Target, a nuclear transport factor 2 family protein: MAEPEIERLLARYCQRCDDGDWEAFAELFAVDARFVVMGRTSEGRAAIRAFLEGSMPPERRGKHLIAQSDVEVDASGDTAFAVTDFTFVAKVDGGYAITSAGRYHDDLRRDAGGEWRFARREIRFL

Starting nanobody: QVQLVESGGGSVQPGESLRLSCQASGRSLLVASMAWYRQAPGKQRELVARIFYDDRIEYGDSAWGRFTISRDNTRNTVYLQMTSLNVEDTAVYYCNGVFVGIYWLTEKESYWGRGTQVTVSS

Computed backbone of the complex, before any changes:
């Protein structure tokens, strides 16, 4: 069953990004992965890490919260699609606020060692 | 903390060329809109060129076929290539960046460099 492993991958993206664990974060992606936001593409682990690390400086960190993902595993068992709603919660004056929300559109790929990774993640904001 | 640092200014003769650079740090230019402005003594600051995050380009009247804005996202740098310079191009040139936070969608943050002097004289 690939879906629990895929759900773990999706959760780890949130936690590793939130914590600034950039080495472990980059490993969630295939070496040739693409990250798409506002029509712009980061290609490869190094570029994806650089983009998100720059977007998530220590003083502006918060929490990615995701809803249950709509996952479809291909007949091969080695590729999948996932669609996941997300919100980002940050500490603000007087409490906490949702400062970003949208939907992830993911292409996922199982590597030769059996590990699921992002092949492509696209953010579509609300 | 975002910083924009201009370089490449200097003194040249009419008809010569200069290339200005603006190095950004603290944020990626991938989704930023970047611009060059200039201000001559006694004049208002005016747009020279703007490059939007999606690579659309807007040129001010002062650039009229002579200047080109471009960017290199791998170096986090925006450029202004200036050719056929004349005395009226003498000014302080400023880099401006407008950054949209993908995790802070309701905020647009505008930053300015300190400027670089361009002087055209014979």
């Amino acid at each position: 069953m690939a879906e629990p492993e895929i759900e773990r991958l999706l959760a780890r993206y949130c936690q590793r990004c939130d914590d600034g664990d950039w080495e472990a974060f980059a490993e969630l992606f295939a070496v040739d992965a693409r990250f798409v936001v506002m029509g712009r593409t980061s290609e490869g682990r190094a570029a994806i890490r650089a983009f998100l690390e720059g977007s998530m400086p220590p003083e502006r960190r918060g929490k990615h919260l995701i809803a249950q993902s709509d996952v479809e595993v291909d007949a091969s068992g080695d590729t999948a699609f996932a669609v996941t709603d997300f919100t980002f919660v940050a500490k603000v004056d007087g409490g906490y606020a949702i400062t970003s929300a949208g939907r992830y559109h993911d292409d996922l790929r199982r590597d030769a060692g059996g590990e699921w990774r992002f092949a492509r993640r696209e953010i579509r904001f609300l | 903390q975002v910083q924009l640092v201009e370089s490449g200014g200097g003194s040249v003769q009419p008809g010569e060329s200069l290339r200005l650079s603006c190095q950004a740090s603290g944020r990626s230019l991938l989704v930023a809109s970047m611009a060059w402005y200039r201000q001559a003594p006694g004049k208002q600051r005016e747009l020279v060129a703007r490059i939007f995050y999606d690579d659309r380009i807007e040129y001010g009247d002062s650039a009229w076929g002579r200047f080109t804005i471009s960017r290199d996202n791998t170096r986090n740098t925006v450029y202004l290539q200036m050719t056929s310079l004349n005395v009226e191009d003498t000014a302080v040139y400023y880099c401006n960046g407008v950054f949209v936070g993908i995790y802070w969608l309701t905020e647009k943050e505008s930053y300015w460099g300190r400027g670089t002097q361009v002087t055209v004289s014979s």

The site is a largely hydrophobic pocket that includes target F51, M56, H64 and F88. The nanobody's CDR3 reaches into it with I102 and Y103, pairs its backbone with target T99 and S100, and forms salt bridges to target R60. CDR1 and CDR2 lie against target M38, R40 and F51. Numbering is sequential along each chain rather than by an antibody scheme, and residues belong to the binder unless marked as the target's. Every structure and outcome here is computed, not measured.

R27M+I102V+L105E ranks far lower than the starting design. Originally, R27 rests on target G54, I102 on target F51, S55 and F125, and L105 on target S100 and F125. The mutant cannot be placed reliably. A charge in place of leucine may be costly beside an aromatic ring, but the three effects are entangled.

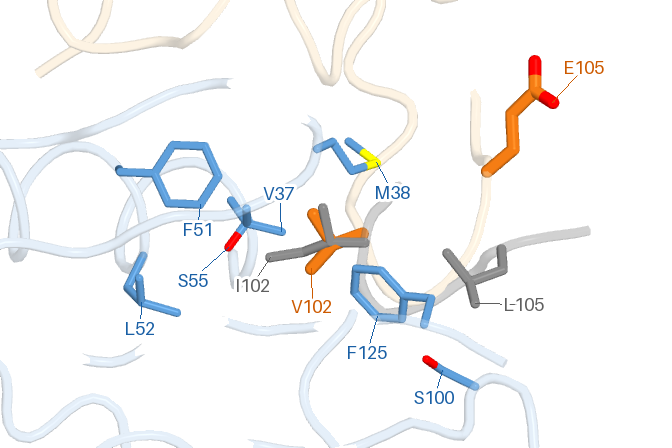
I102V and L105E near target F51, S100 and F125, with old side chains gray, new ones orange and target residues blue. Only one of the repeated predictions is pictured each time, with dashes for its possible hydrogen bonds; the text follows the consensus of the predictions, so the two can differ.

I102V alone is also a far poorer predicted binder, with no dependable pose. Valine is one carbon smaller than isoleucine, so it may fill the space between target F51, S55 and F125 less well in the starting design.

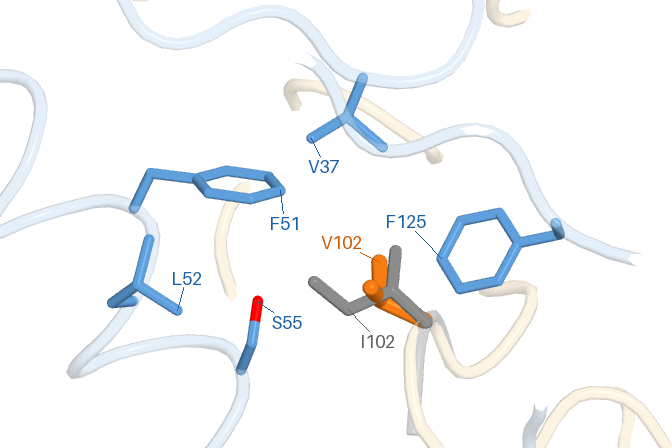
I102V among target V37, F51, S55 and F125.

With L30I, predicted affinity falls. L30 lies against target R40 and F51, and the mutant's placement is uncertain. Isoleucine has the same size but branches nearer the backbone, which suggests that shape matters here as well as hydrophobicity.

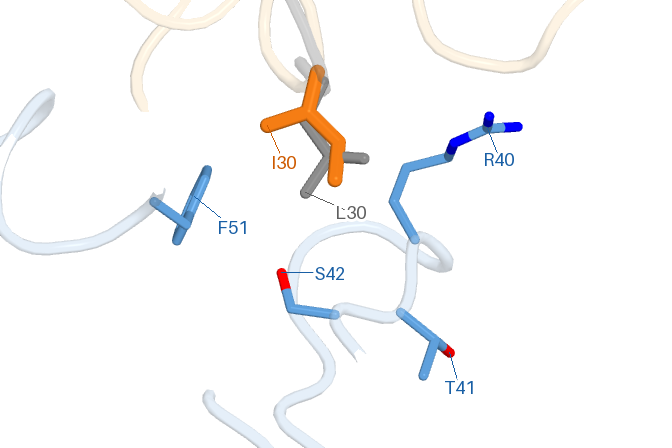
L30I, laid onto the earlier pose, near target R40 and F51.

S28F+K108G is superior by the score and becomes the best design so far. S28 touched target F51, while F28 reaches target G54 too. L30 adds contacts with target V37 and M38, although V31 loses its packing and Y53 its backbone hydrogen bond to target R40. Position 108 makes no lasting contact before or after. The ring's larger surface is a plausible cause, but neither mutation is tested alone.

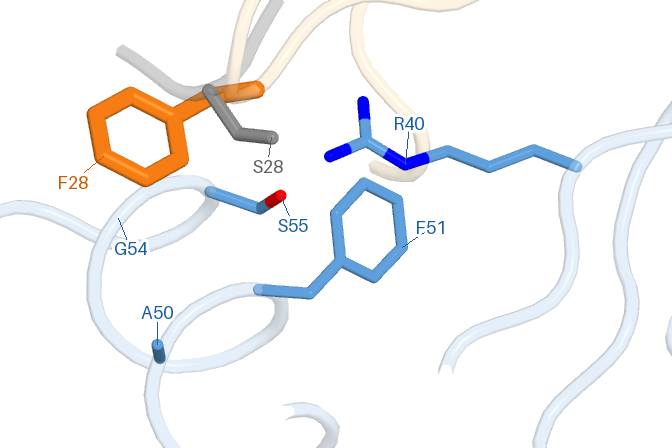
S28F beside target A50, F51, G54 and S55.

Adding Y53F leaves the ranking about the same, and it is not kept. Either ring rests on target M38, so the hydroxyl appears dispensable.

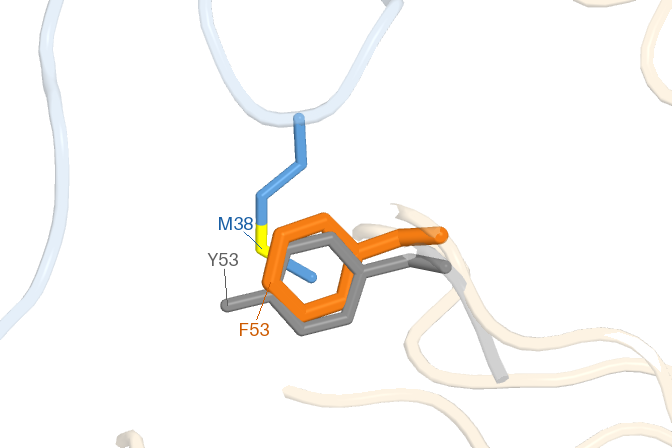
Y53F beside target M38.

L105F ranks about level with the best design so far and is set aside. Phenylalanine keeps the backbone hydrogen bond to target T99 and the packing on target S100 and F125, and also reaches target M38. T106 gains hydrogen bonds to target T99, while L30 loses target R40. Additional contacts do not always mean a better prediction.

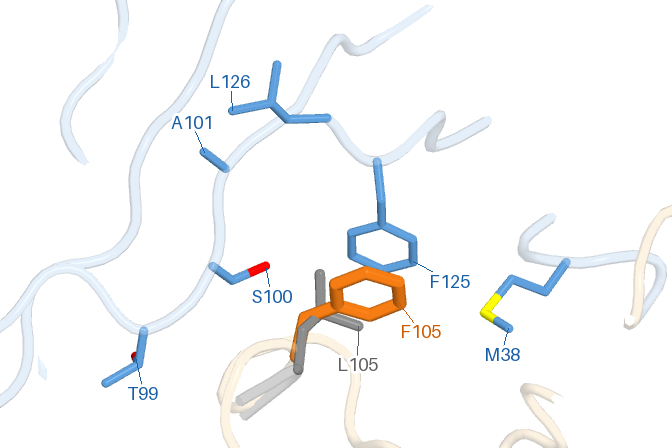
L105F near target M38, T99, S100 and F125.

L105I makes little difference to predicted affinity and is also dropped. Isoleucine preserves leucine's contacts, as might be expected where the hydrogen bond comes from the backbone and the side chain stays hydrophobic.

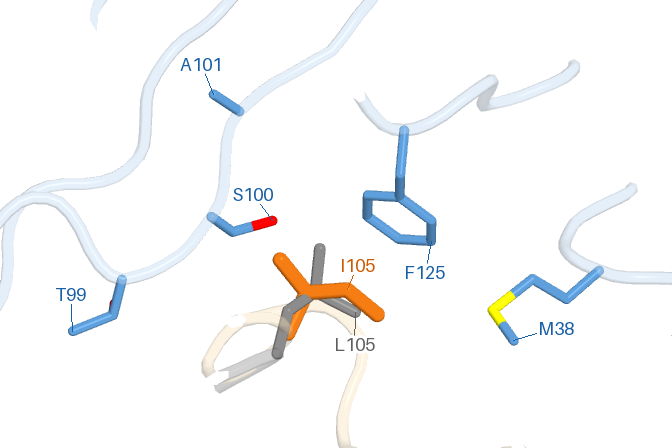
L105I near target T99, S100 and F125.

With V31P, predicted affinity rises, and the mutation joins S28F+K108G. Both valine and proline only graze target M38. The contact changes appear at I102, which trades target F35 and I123 for target V37, F51 and S55. Proline restricts the backbone, so it may act indirectly, shaping CDR1 and thereby how CDR3 sits.

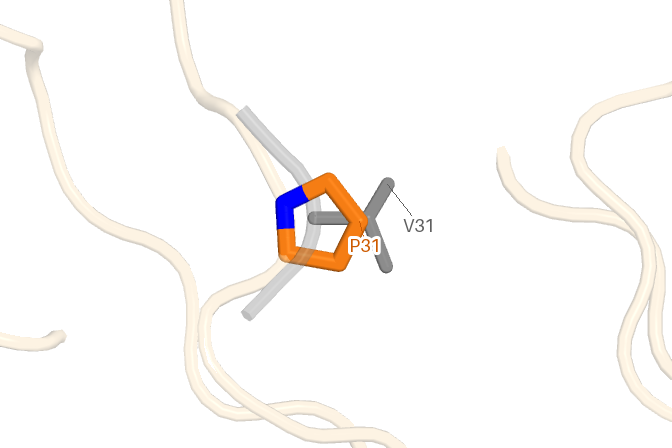
V31P, with no target residue near enough to draw.

W104V+L105V ranks about the same as this new best and is not retained. W104 covers target R60, A90, V92 and T99 and hydrogen-bonds to the target R60 backbone, whereas V104 merely brushes target T99. V105 keeps leucine's contacts, and I102 shifts back toward target F35 and I123. The contacts do not explain why losing the tryptophan costs so little.

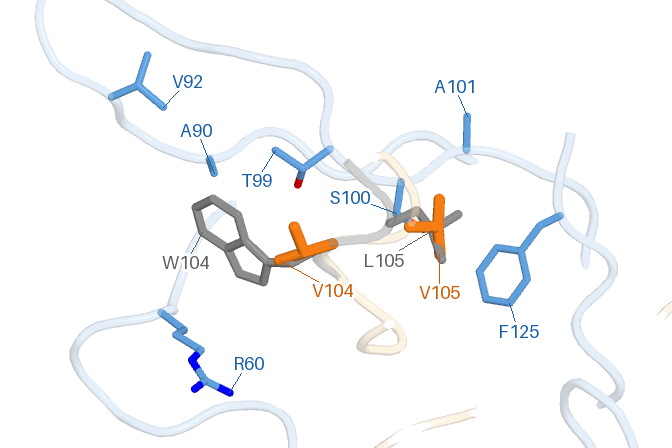
W104V+L105V near target R60, V92, T99 and F125.

R27D+I102W is far inferior by the score. Beforehand, R27 makes a backbone hydrogen bond to target R40, and I102 fits among target V37, F51, S55 and F125. Afterward, no trustworthy pose emerges. Tryptophan may overfill that space, though the charge reversal at 27 could contribute.

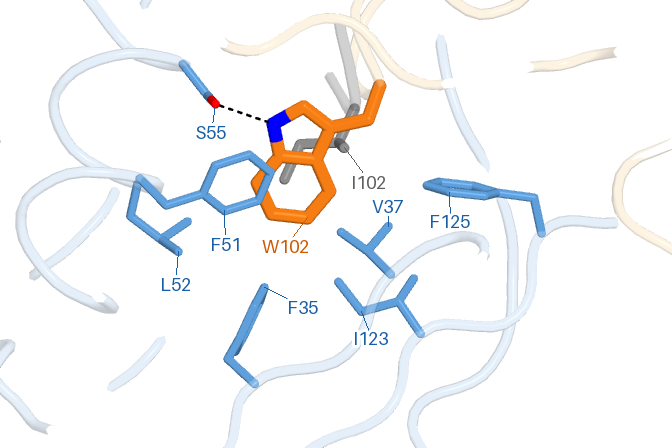
I102W among target F35, V37, F51 and F125.

Y53W is an essentially equal predicted binder, so tyrosine stays. The larger ring still packs only against target M38, suggesting that extra aromatic surface has little to offer here.

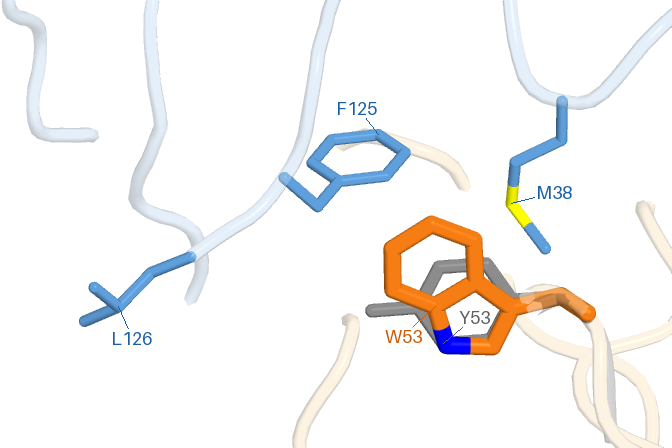
Y53W near target M38, F125 and L126.

With V100Y, predicted affinity falls steeply. V100 sits against target M38, and the mutant has no convincing placement. There may be too little room for a long, rigid ring.

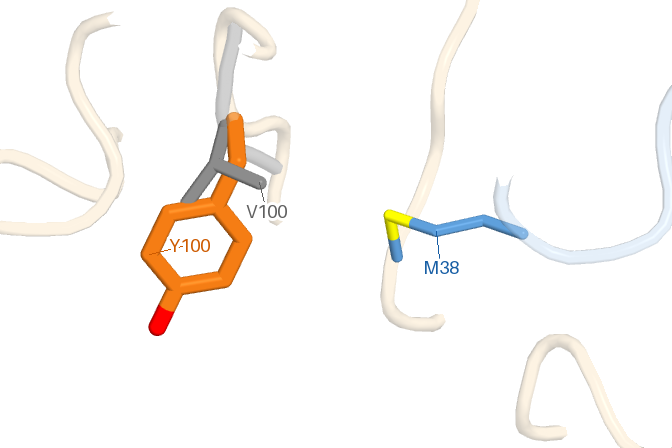
V100Y beside target M38.

G26F+P31S+Y103R ranks far lower, and its pose is unresolved. G26 and P31 only skim the target, but Y103 contacts target L52, S55, M56 and F88 and hydrogen-bonds to target H64. Burying arginine's charge there is a likely penalty, although it cannot be separated from the loss of glycine and proline in CDR1.

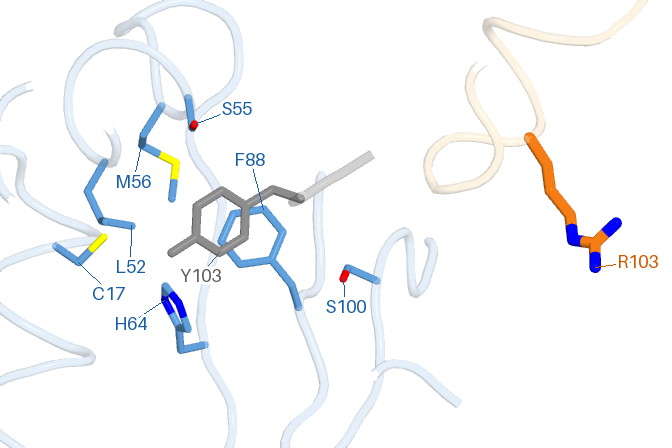
Y103R, laid onto the earlier pose, near target M56, H64 and F88.

I102Y is a much poorer predicted binder. Tyrosine gains a hydrogen bond to target Y13 and contacts with target F35, L52, M56 and I123. However, it gives up target F125 and the backbone hydrogen bond to target S100, while L30 loses target R40. Accommodating the ring may pull the loop away from the target strand.

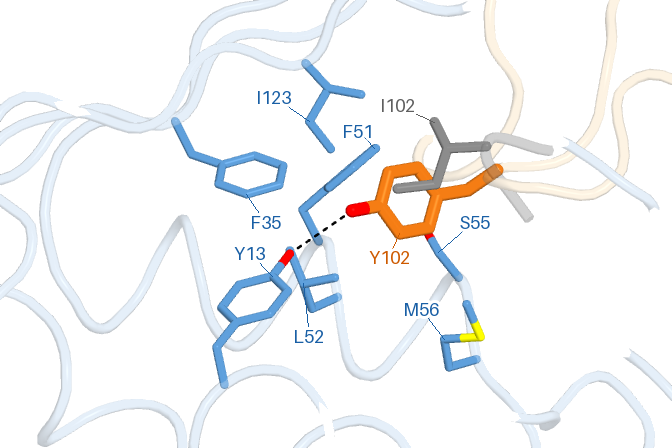
I102Y among target Y13, F35, F51, M56 and I123.

M34T+I102V+S110D ranks higher, and all three mutations are carried forward. V102 retains only target F51 and the backbone hydrogen bond to target S100. Its neighbor Y103 leaves target S55, reaches target F86 and hydrogen-bonds to target Y13. G26 gains a backbone hydrogen bond to target R40, and F28 loses target F51. Positions 34 and 110 have no persistent contact in either form. Valine may give Y103 room to settle, yet I102V alone ranks far lower in the starting design. Its effect therefore seems to depend on the accompanying or earlier mutations.

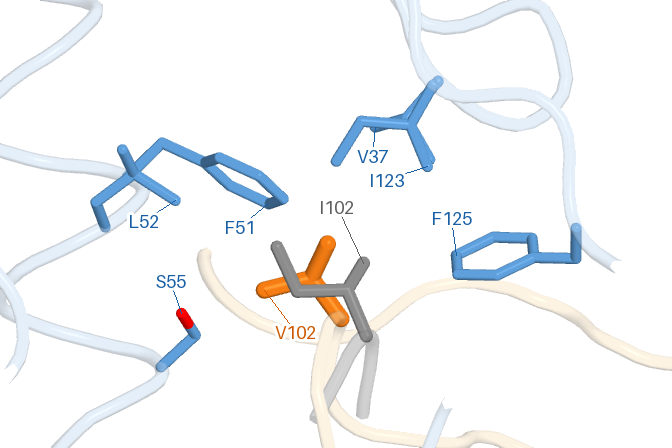
I102V near target V37, F51, I123 and F125.

With Y53F+V102I+E107D, predicted affinity falls, and the mutant is discarded. F53 keeps target M38 but loses the target F125 contact that Y53 now makes, and D107 preserves the salt bridge to target R60. I102 regains its broader packing, while Y103 loses target F86 and its hydrogen bonds to target Y13 and Y104. This fits the idea that positions 102 and 103 compete for space, though V102I is not isolated.

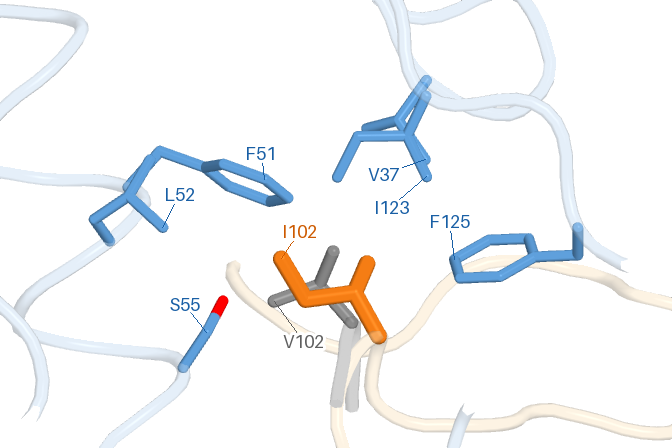
V102I near target V37, F51, S55 and F125.

The best design overall carries S28F+V31P+M34T+I102V+K108G+S110D. It ranks far higher than the start, and its interface is predicted with confidence.

Final nanobody: QVQLVESGGGSVQPGESLRLSCQASGRFLLPASTAWYRQAPGKQRELVARIFYDDRIEYGDSAWGRFTISRDNTRNTVYLQMTSLNVEDTAVYYCNGVFVGVYWLTEGEDYWGRGTQVTVSS

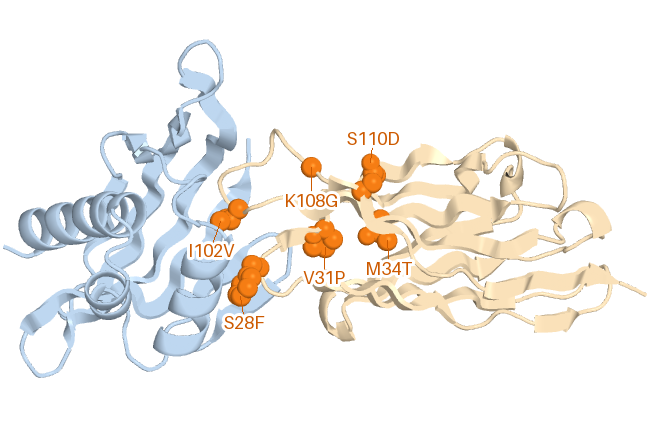
The final complex, with the target pale blue, the binder pale orange and side chains that differ from the start as orange spheres.

The predictions favor an interface centered on a tyrosine at 103, packed against target M56, F86 and F88 and hydrogen-bonded to target Y13, H64 and Y104. Around it, the backbones of 102, 103, 105 and 106 hold target T99 and S100. Position 102 suits a compact, branched side chain, with valine or isoleucine preferred according to context. Position 105 accepts several hydrophobic residues, and an acid at 107 pairs with target R60. W104 appears replaceable despite its broad contact.

Outside CDR3, the favored design has leucine at 30 against target V37, M38, R40 and F51, proline at 31, phenylalanine at 28 on the target helix around G54, and an aromatic ring at 53 on target M38. The predictions argue against large rings at 100 or 102 and against isoleucine at 30. They also disfavor charges at 103 and 105, though less certainly, since those appear only alongside other mutations.